The target, an archease domain-containing protein from Methanoregulaceae, had this sequence: MGFTELSHTADVKIQVSAPTLNALFSDAFEALMQVMYGKDRRGGTRREFTLHADNNESLLVDFLSEVLFISEVDGLVFSRADITICREELHAVLDGEPFDPSRHAGGTEVKGISYSGLSISHDTNGYMLDILLDV
The binder, a nanobody of 121 residues, began as: QVQLVESGGGLVQPGGSLRLSCAASGIIFSTSGAGWYRQAPGKQRELVARSLPSGFLEYADSVKGRFTISRDNDKSTVYLQMNSLKPEDTAVYYCNIGEINRDGYGYSASWGQGTQVTVSS

The two are predicted to dock like this:
């Protein structure tokens, strides 16, 4: 698990490090779900999509925004994302379950994913992400 | 505030066609998710067809090949073309249009009041 919540403000800043771009996106997904719904999330219901963006930062924001939209509209809480990224095209298979107040109500409403302060960097040690969740 | 104007429901014979429309105002439609859900008596509401914010299209297995979702960003309108209608398609159809804001505004969406589609001889 490669994320840390850094400060308590009106927003949540998340830092992620991972050895691959796929793992970076998967850890960002996990961070979003944990902030919103906590750690007790289960499978059973599948959702799937493909998207494209001109760069990795836009691809990540679009991916997380898609997850947020589906979660909110369908009342689903996701436990797993199987992600494949090639040339800024992303395919995702999400697995989750209906929202359960007894397990998922303790989290934070996420209002959006901000481009402000967002960066993905890559060096010989892997990928690093800074991203801001607007809560 | 978001306002929705739904049209196109009604009574049709098996094998017939209907086109549902849902026009939105008060939202940035081009980056919005837009879709159609239905609920038959005694059943849970289910997704019929949806254009995700990215433009990715989803269809329920039961309507693939028969229904087509489309959108006209200039008119802020989502459409559902329903062909080869079956009695099993009888339900109240609901429009959902919503936006996930990238710079500090979250999900902002409305559900339509619903329009009855009845497929009966």
């Amino acid at each position: 698990m490669g994320f840390t919540e850094l400060s308590h403000t009106a927003d949540v800043k998340i830092q992620v490090s991972a050895p691959t771009l796929n793992a970076l996106f998967s850890d960002a997904f996990e961070a979003l779900m944990q902030v919103m719904y906590g750690k007790d999330r289960r499978g059973g219901t599948r959702r799937e999509f493909t998207l494209h963006a001109d760069n990795n930062e836009s691809l990540l924001v679009d991916f997380l925004s898609e997850v947020l939209f589906i979660s909110e509209v369908d009342g689903l809480v996701f436990s797993r994302a199987d992600i494949t990224i090639c040339r800024e095209e992303l395919h995702a298979v999400l697995d989750g379950e209906p929202f359960d107040p007894s397990r998922h109500a303790g989290g934070t409403e996420v209002k959006g994913i901000s481009y402000s302060g967002l960066s993905i960097s890559h060096d010989t040690n892997g990928y690093m992400l800074d991203i801001l969740l607007d809560v | 505030q978001v306002q929705l104007v739904e049209s196109g429901g009604g009574l049709v014979q098996p094998g017939g066609s209907l086109r549902l429309s849902c026009a939105a105002s008060g939202i940035i439609f081009s980056t919005s998710g837009a879709g159609w859900y239905r609920q038959a008596p005694g059943k849970q509401r289910e997704l019929v067809a949806r254009s995700l914010p990215s433009g990715f299209l989803e269809y329920a297995d039961s309507v693939k090949g028969r229904f087509t979702i489309s959108r006209d960003n200039d008119k802020s309108t989502v459409y559902l073309q329903m062909n080869s209608l079956k009695p099993e398609d009888t339900a109240v159809y609901y429009c959902n249009i919503g936006e996930i804001n990238r710079d500090g505004y979250g999900y902002s969406a409305s559900w339509g009041q619903g329009t009855q589609v009845t497929v009966s001889s």

Residues were numbered sequentially along each chain. Every structure here was computed, and every effect on binding is likewise a calculation, drawn from how a structure prediction model judged the interface; nothing was measured.

The site on the target combined a greasy strip with a charged rim. One helix supplied Leu68, Phe69, Ile70 and Val73, along with the acidic residues Glu66, Glu72 and Asp74. Neighboring strands added Arg47, Glu48, Phe49, Thr50 and Lys111, and Asp134 lay close by.

In the starting model, the binder's second CDR did much of the work. Leu52 sat among target Phe49, Glu66, Phe69 and Ile70, Pro53 rested on Phe69, and Phe56 covered Phe49 and Thr50. Arg50 formed a salt bridge with target Asp74 despite lying near the like-charged Arg47, and Ser54 hydrogen-bonded to Glu66 through both its backbone and its side chain. From the third CDR, Ile100 and Tyr107 reached Phe69, while Arg102 paired with target Asp62. The framework residue Tyr37 hydrogen-bonded to Asp74.

The opening variant carried Asn101Ala, in the third CDR. The sequence containing this replacement was predicted to bind the target with essentially unchanged tightness, so the starting design remained the current lead. Asn101 had only grazed target Lys111 and Gly112, and Ala101 made similarly light contact with Gly112 and Ile113. Little was there to lose, which probably explains the result.

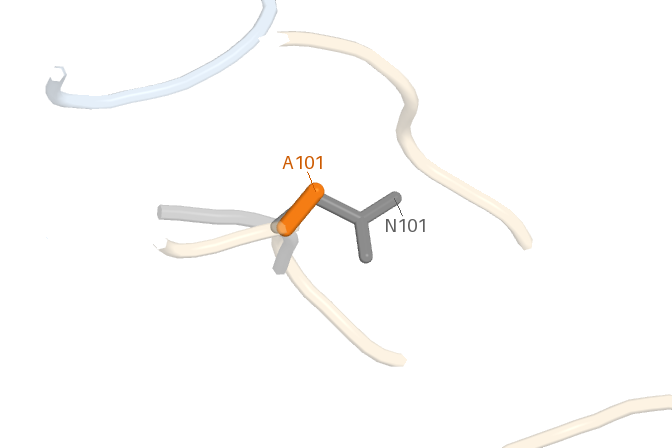
Close-up of Asn101Ala, with the old side chain in gray and the new one in orange; no target residue, which would be blue, is close enough to be drawn. Only one of the repeated predictions is pictured each time, with dashes for its possible hydrogen bonds; the description keeps to bonds found in a majority of the models.

The next variant paired Ser54Arg in the second CDR with Gly98Val in the third. There was reason to expect much weaker binding from the computed result, and the lead was kept. Ser54 had hydrogen-bonded to target Glu66, whereas Gly98 had only brushed Phe69. The model could not place either new side chain reliably. Arginine is far bulkier than serine and may not have fitted the same space, but the pair was not separated.

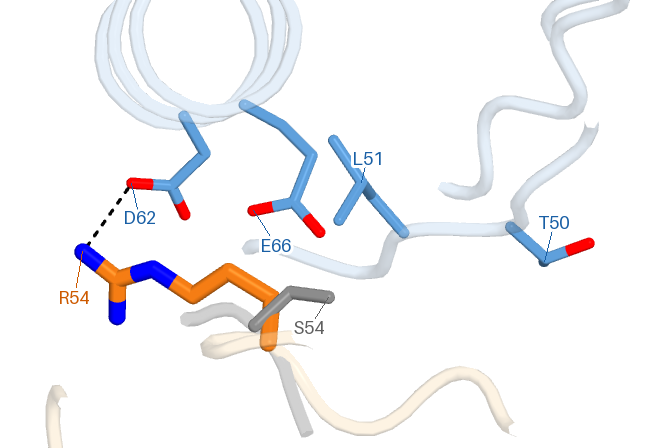
Close-up of Ser54Arg near target Thr50, Leu51, Asp62 and Glu66.

Leu52Phe and Asn101Pro were then tried together. On a quick pass, the pair seemed to hurt predicted binding badly, and it was not carried forward. Leu52 had been buried among target Phe49, Glu66, Phe69 and Ile70, while Asn101 had made only glancing contact. Neither replacement settled into a dependable position. Phenylalanine's larger ring may have crowded the pocket, although this variant alone could not say which change mattered.

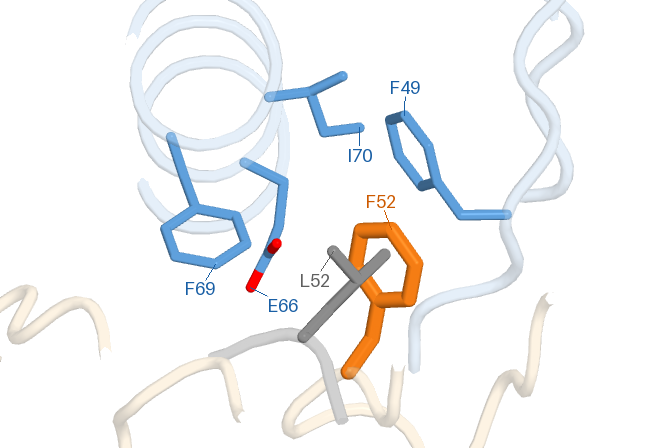
Close-up of Leu52Phe beside target Phe49, Glu66, Phe69 and Ile70.

Another variant placed a charge at the same position, with Leu52Arg as its only change. Edited this way, the binder was predicted to bind the target far less strongly, and the lead stood. The leucine had filled a largely hydrophobic pocket, and the arginine had no reliable modelled position there. A likely reason is the cost of burying a positive charge against Phe49, Phe69 and Ile70.

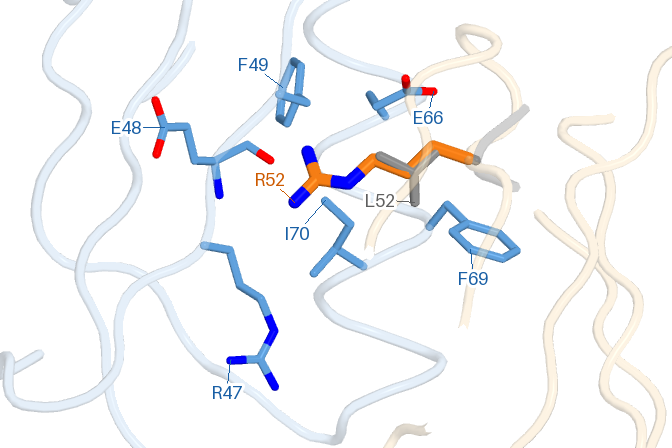
Close-up of Leu52Arg, laid onto the earlier design's pose, with target Arg47, Glu48, Phe49, Glu66, Phe69 and Ile70.

Arg50Pro and Tyr107Phe came next as a pair. With both in place, the binder was predicted to bind the target much less readily, and neither was kept. Arg50 had held target Asp74 in a salt bridge and lain against Phe69; Tyr107 had covered Phe69 and Glu72. Proline has no charge with which to answer Asp74, a plausible source of the loss, but the two effects remained entangled.

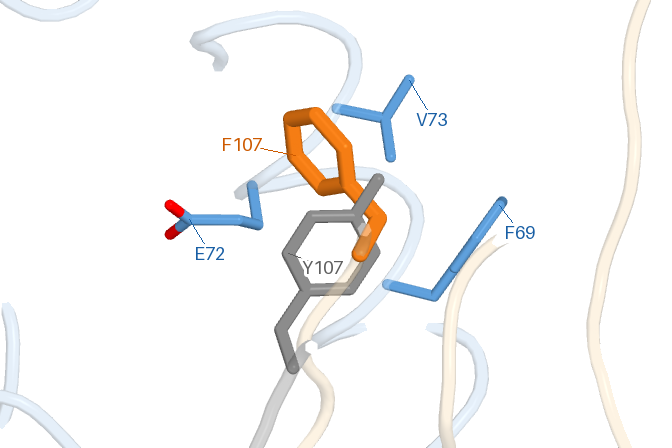
Close-up of Tyr107Phe, laid onto the earlier design's pose, with target Phe69, Glu72 and Val73.

Two glycines in the third CDR were replaced in the following variant, Gly98Val and Gly104His. Together they were predicted to compromise affinity for the target, plainly though less severely than the preceding pair, and the lead did not change. Gly98 had lightly touched target Phe69, and Gly104 had done the same with Asp134. Neither new side chain was placed with confidence. Added bulk in a tight loop may have been responsible, at one position or both.

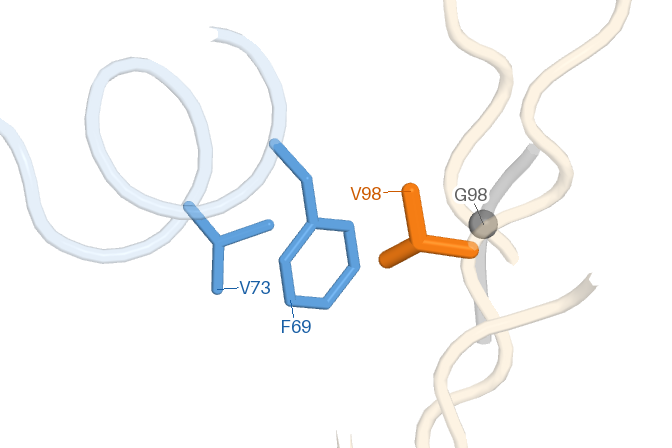
Close-up of Gly98Val near target Phe69 and Val73.

Leu52Phe was now tested without a partner. The sequence containing it was predicted to bind the target far more loosely, and the leucine stayed. This isolated result showed that the ring alone was enough for a large predicted loss. Both side chains are hydrophobic, so size or shape is a likelier culprit than polarity in the pocket formed by target Phe49, Glu66, Phe69 and Ile70.

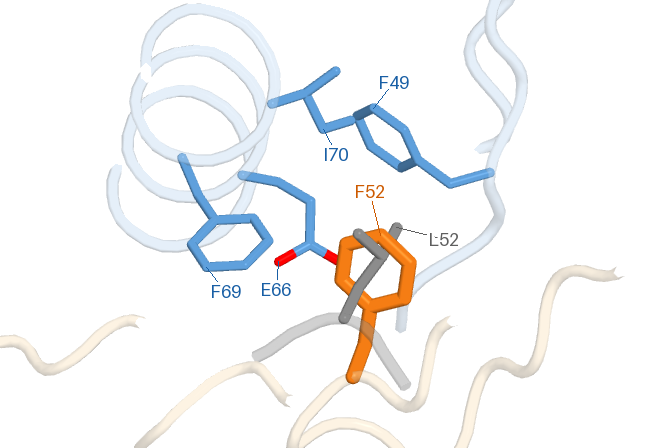
Close-up of Leu52Phe on its own, laid onto the earlier design's pose, with target Phe49, Glu66, Phe69 and Ile70.

A further variant changed the third CDR by Asp103Tyr. There was reason to expect much weaker binding from this prediction too, and the lead was retained. Asp103 had made no steady contact with the target, and the tyrosine could not be positioned reliably. The contacts therefore did not explain the size of the loss.

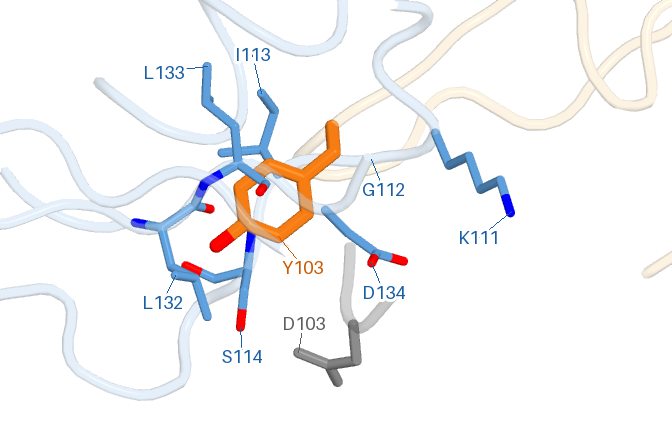
Close-up of Asp103Tyr, laid onto the earlier design's pose, with target residues Lys111 to Ser114 and Leu132 to Asp134.

Tyr105His followed, in the same loop. On a quick pass, it seemed to help predicted binding, and it was carried into a new lead. Tyr105 had skimmed target Lys111, Gly112 and Asp134, whereas His105 kept only a light touch on Asp134. Elsewhere, the binder's Arg102 gained a hydrogen bond to target Tyr115. The smaller, more polar ring may have suited this edge of the site better.

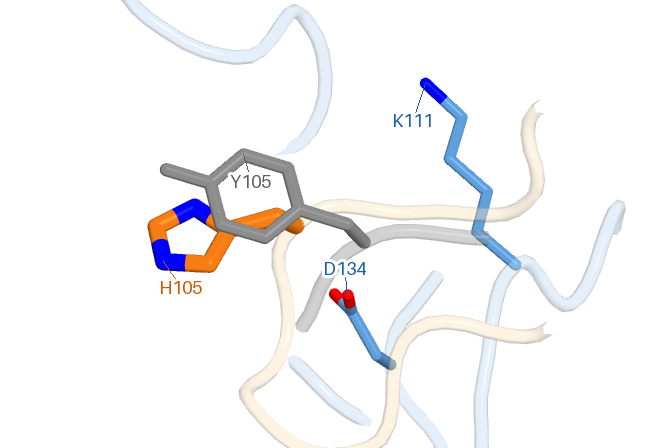
Close-up of Tyr105His near target Lys111 and Asp134.

With His105 in place, Pro53Phe was tried in the second CDR. If the binder were edited this way, it would be expected to bind the target far less strongly, so Pro53 was kept. The proline had rested on target Phe69, but the phenylalanine had no trustworthy position. Its chemistry should have been compatible with Phe69, so its greater size may have been the difficulty in this background.

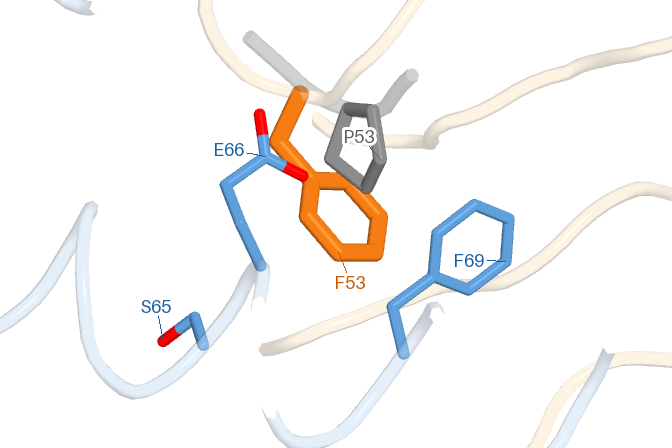
Close-up of Pro53Phe near target Ser65, Glu66 and Phe69.

Leu52Met was then combined with Ser54Arg. Carrying both, the binder was predicted to bind the target much less readily, and the lead was unchanged. Met52 still met target Glu66 and Phe69 but lost Phe49 and Ile70. Arg54 gave up both hydrogen bonds to Glu66 and instead formed a salt bridge with Asp62. The whole pose shifted, and Pro53 left Phe69. The new salt bridge apparently did not repay these losses, whose separate causes could not be assigned.

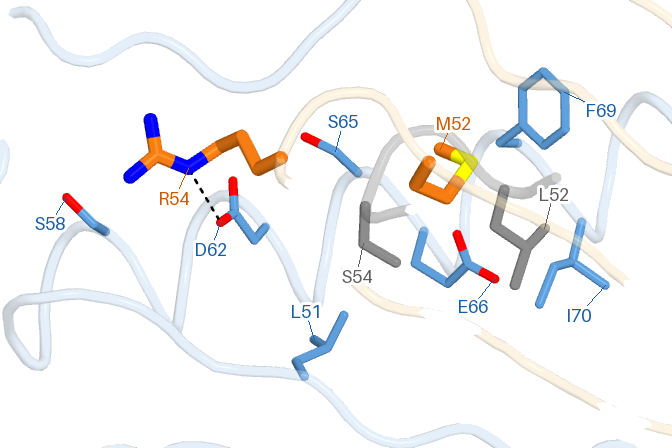
Close-up of Leu52Met and Ser54Arg with target Leu51, Ser58, Asp62, Ser65, Glu66, Phe69 and Ile70.

The next pair, Tyr107Phe and Ser108Thr, lay side by side in the third CDR. These replacements were predicted to boost affinity for the target, and both joined the lead. Phe107 kept the tyrosine's contacts with target Phe69, Glu72 and Val73, as well as the backbone hydrogen bond to Lys111. Residue 108 had no steady contact before or after. Losing a hydroxyl beside hydrophobic residues may have helped, but the listed contacts did not change, and the pair was not separated.

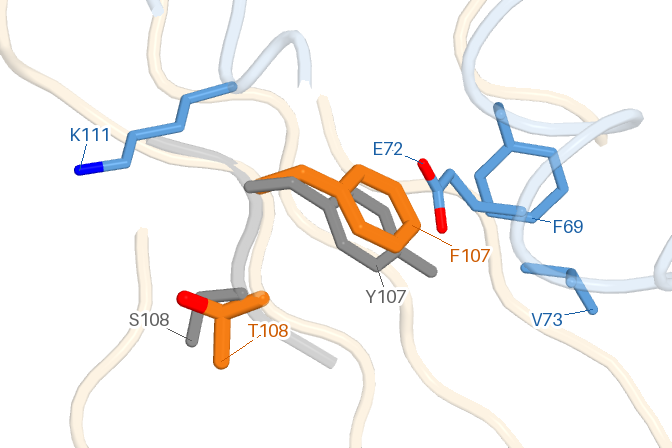
Close-up of Tyr107Phe and Ser108Thr with target Phe69, Glu72, Val73 and Lys111.

Pro53Phe returned, this time with Gly104Leu. The sequence containing both was predicted to bind the target far more loosely, and the lead held. Phe53 now lay against target Asp62, Ser65 and Glu66 instead of Phe69, while Leu104 touched Asp134 as lightly as the glycine had. Phe56 gained contact with Glu48. An aromatic ring set among polar and acidic residues is a poor match, which may account for part of the loss.

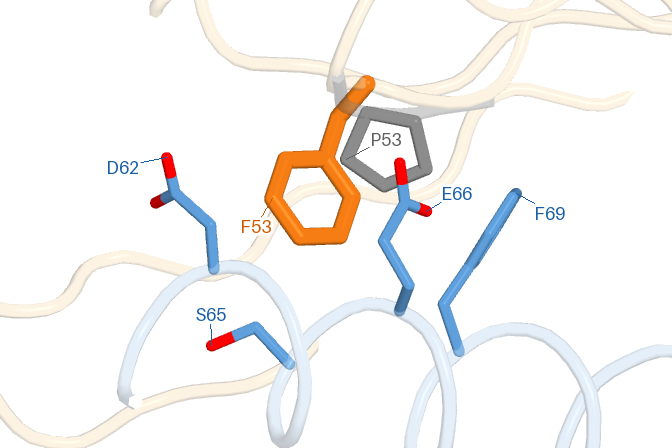
Close-up of Pro53Phe with target Asp62, Ser65, Glu66 and Phe69.

Another variant joined Pro53Phe to Gly33Ala, in the first CDR. There was reason to expect stronger binding from the computed result, and both replacements entered the lead. Ala33 lay against target Phe69, which Gly33 had only grazed. Phe53 covered Glu66 and Phe69, and its backbone hydrogen-bonded to Glu66. Phe107 also reached Leu68, although Ile100 lost Ser65 and Phe69, and Arg102 lost its salt bridge with Asp62. Added hydrophobic contact with Phe69 probably outweighed those losses. Neither replacement could claim the gain alone.

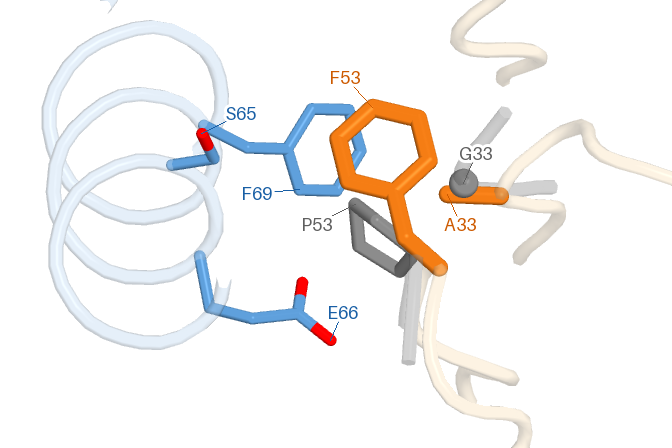
Close-up of Pro53Phe and Gly33Ala around target Ser65, Glu66 and Phe69.

Phe56Tyr and Phe107Tyr were then introduced together, the second restoring the original tyrosine. On a quick pass, they seemed to hurt predicted binding severely, and both phenylalanines stayed. Tyr56 kept its contacts with target Glu48, Phe49 and Thr50. Tyr107 kept Leu68, Phe69 and Glu72 and even added a hydrogen bond to Glu72. Arg50, however, lost its contact with Phe69. That seems a small change for so large a drop, so the contacts explained it only partly.

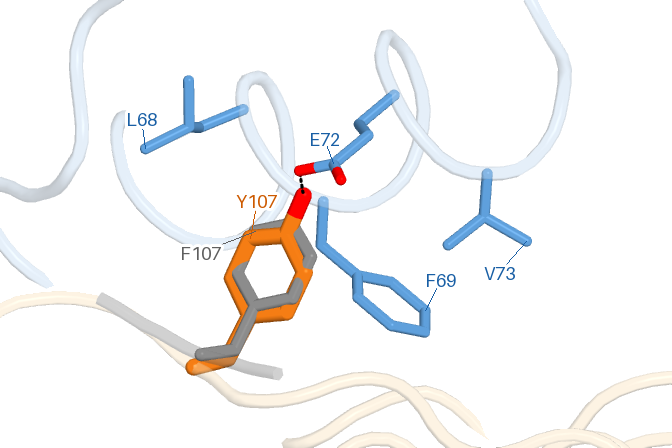
Close-up of Phe107Tyr with target Leu68, Phe69, Glu72 and Val73.

Glu58Ile and Ala109Phe formed the next variant. Edited by this pair, the binder was predicted to bind the target far less strongly, and the lead stayed as it was. Glu58 had lightly touched target Arg47 and Glu48, and Ala109 had done likewise with Val73. Neither replacement was placed reliably. The isoleucine removed a negative charge near Arg47, and the phenylalanine added considerable bulk; either could have contributed.

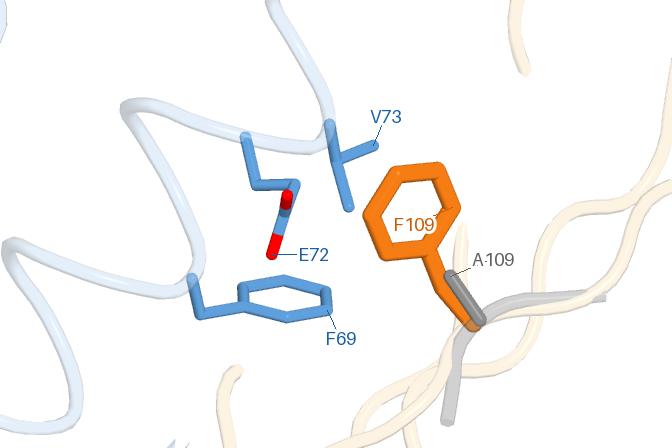
Close-up of Ala109Phe, laid onto the earlier design's pose, with target Phe69, Glu72 and Val73.

The best design overall was therefore the lead carrying Gly33Ala, Pro53Phe, Tyr105His, Tyr107Phe and Ser108Thr, predicted to bind far better than the starting design: QVQLVESGGGLVQPGGSLRLSCAASGIIFSTSAAGWYRQAPGKQRELVARSLFSGFLEYADSVKGRFTISRDNDKSTVYLQMNSLKPEDTAVYYCNIGEINRDGHGFTASWGQGTQVTVSS

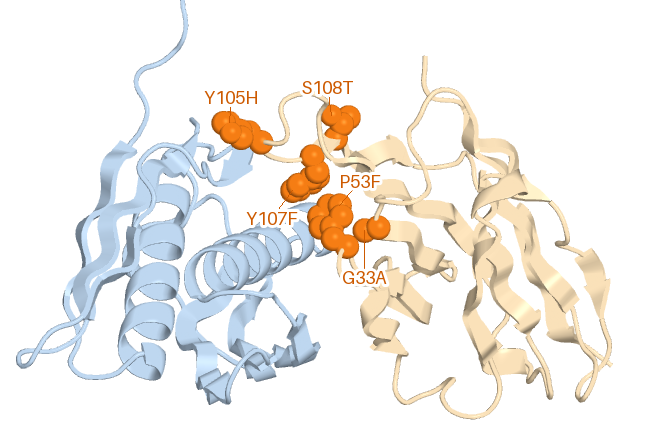
The whole final complex, with the target in pale blue, the binder in pale orange and the side chains that differ from the start as orange spheres.

Taken together, the predictions favored a binder that surrounds target Phe69 with well-fitted hydrophobic groups and answers the acidic rim with polar ones. At position 52 they favored leucine: phenylalanine and arginine each failed alone, and methionine failed alongside Ser54Arg. Position 107 appeared to suit phenylalanine, though it was never tested by itself. Phenylalanine at 53 was favored only together with Ala33; without that partner it fared badly on earlier leads, so its value seemed to depend on context.

Around this core, Arg50 matched target Asp74 and Ser54 matched Glu66. Replacing either coincided with large predicted losses, always in combination with another change. Histidine was favored at 105, while position 101 tolerated alanine. The predictions advised against charge or extra bulk in the pocket of Leu52, and against Asp103Tyr, even though Asp103 made no steady contact. They also gave reason for caution about larger side chains at Gly98, Gly104 and Ala109, where every variant tried did worse but none isolated the cause.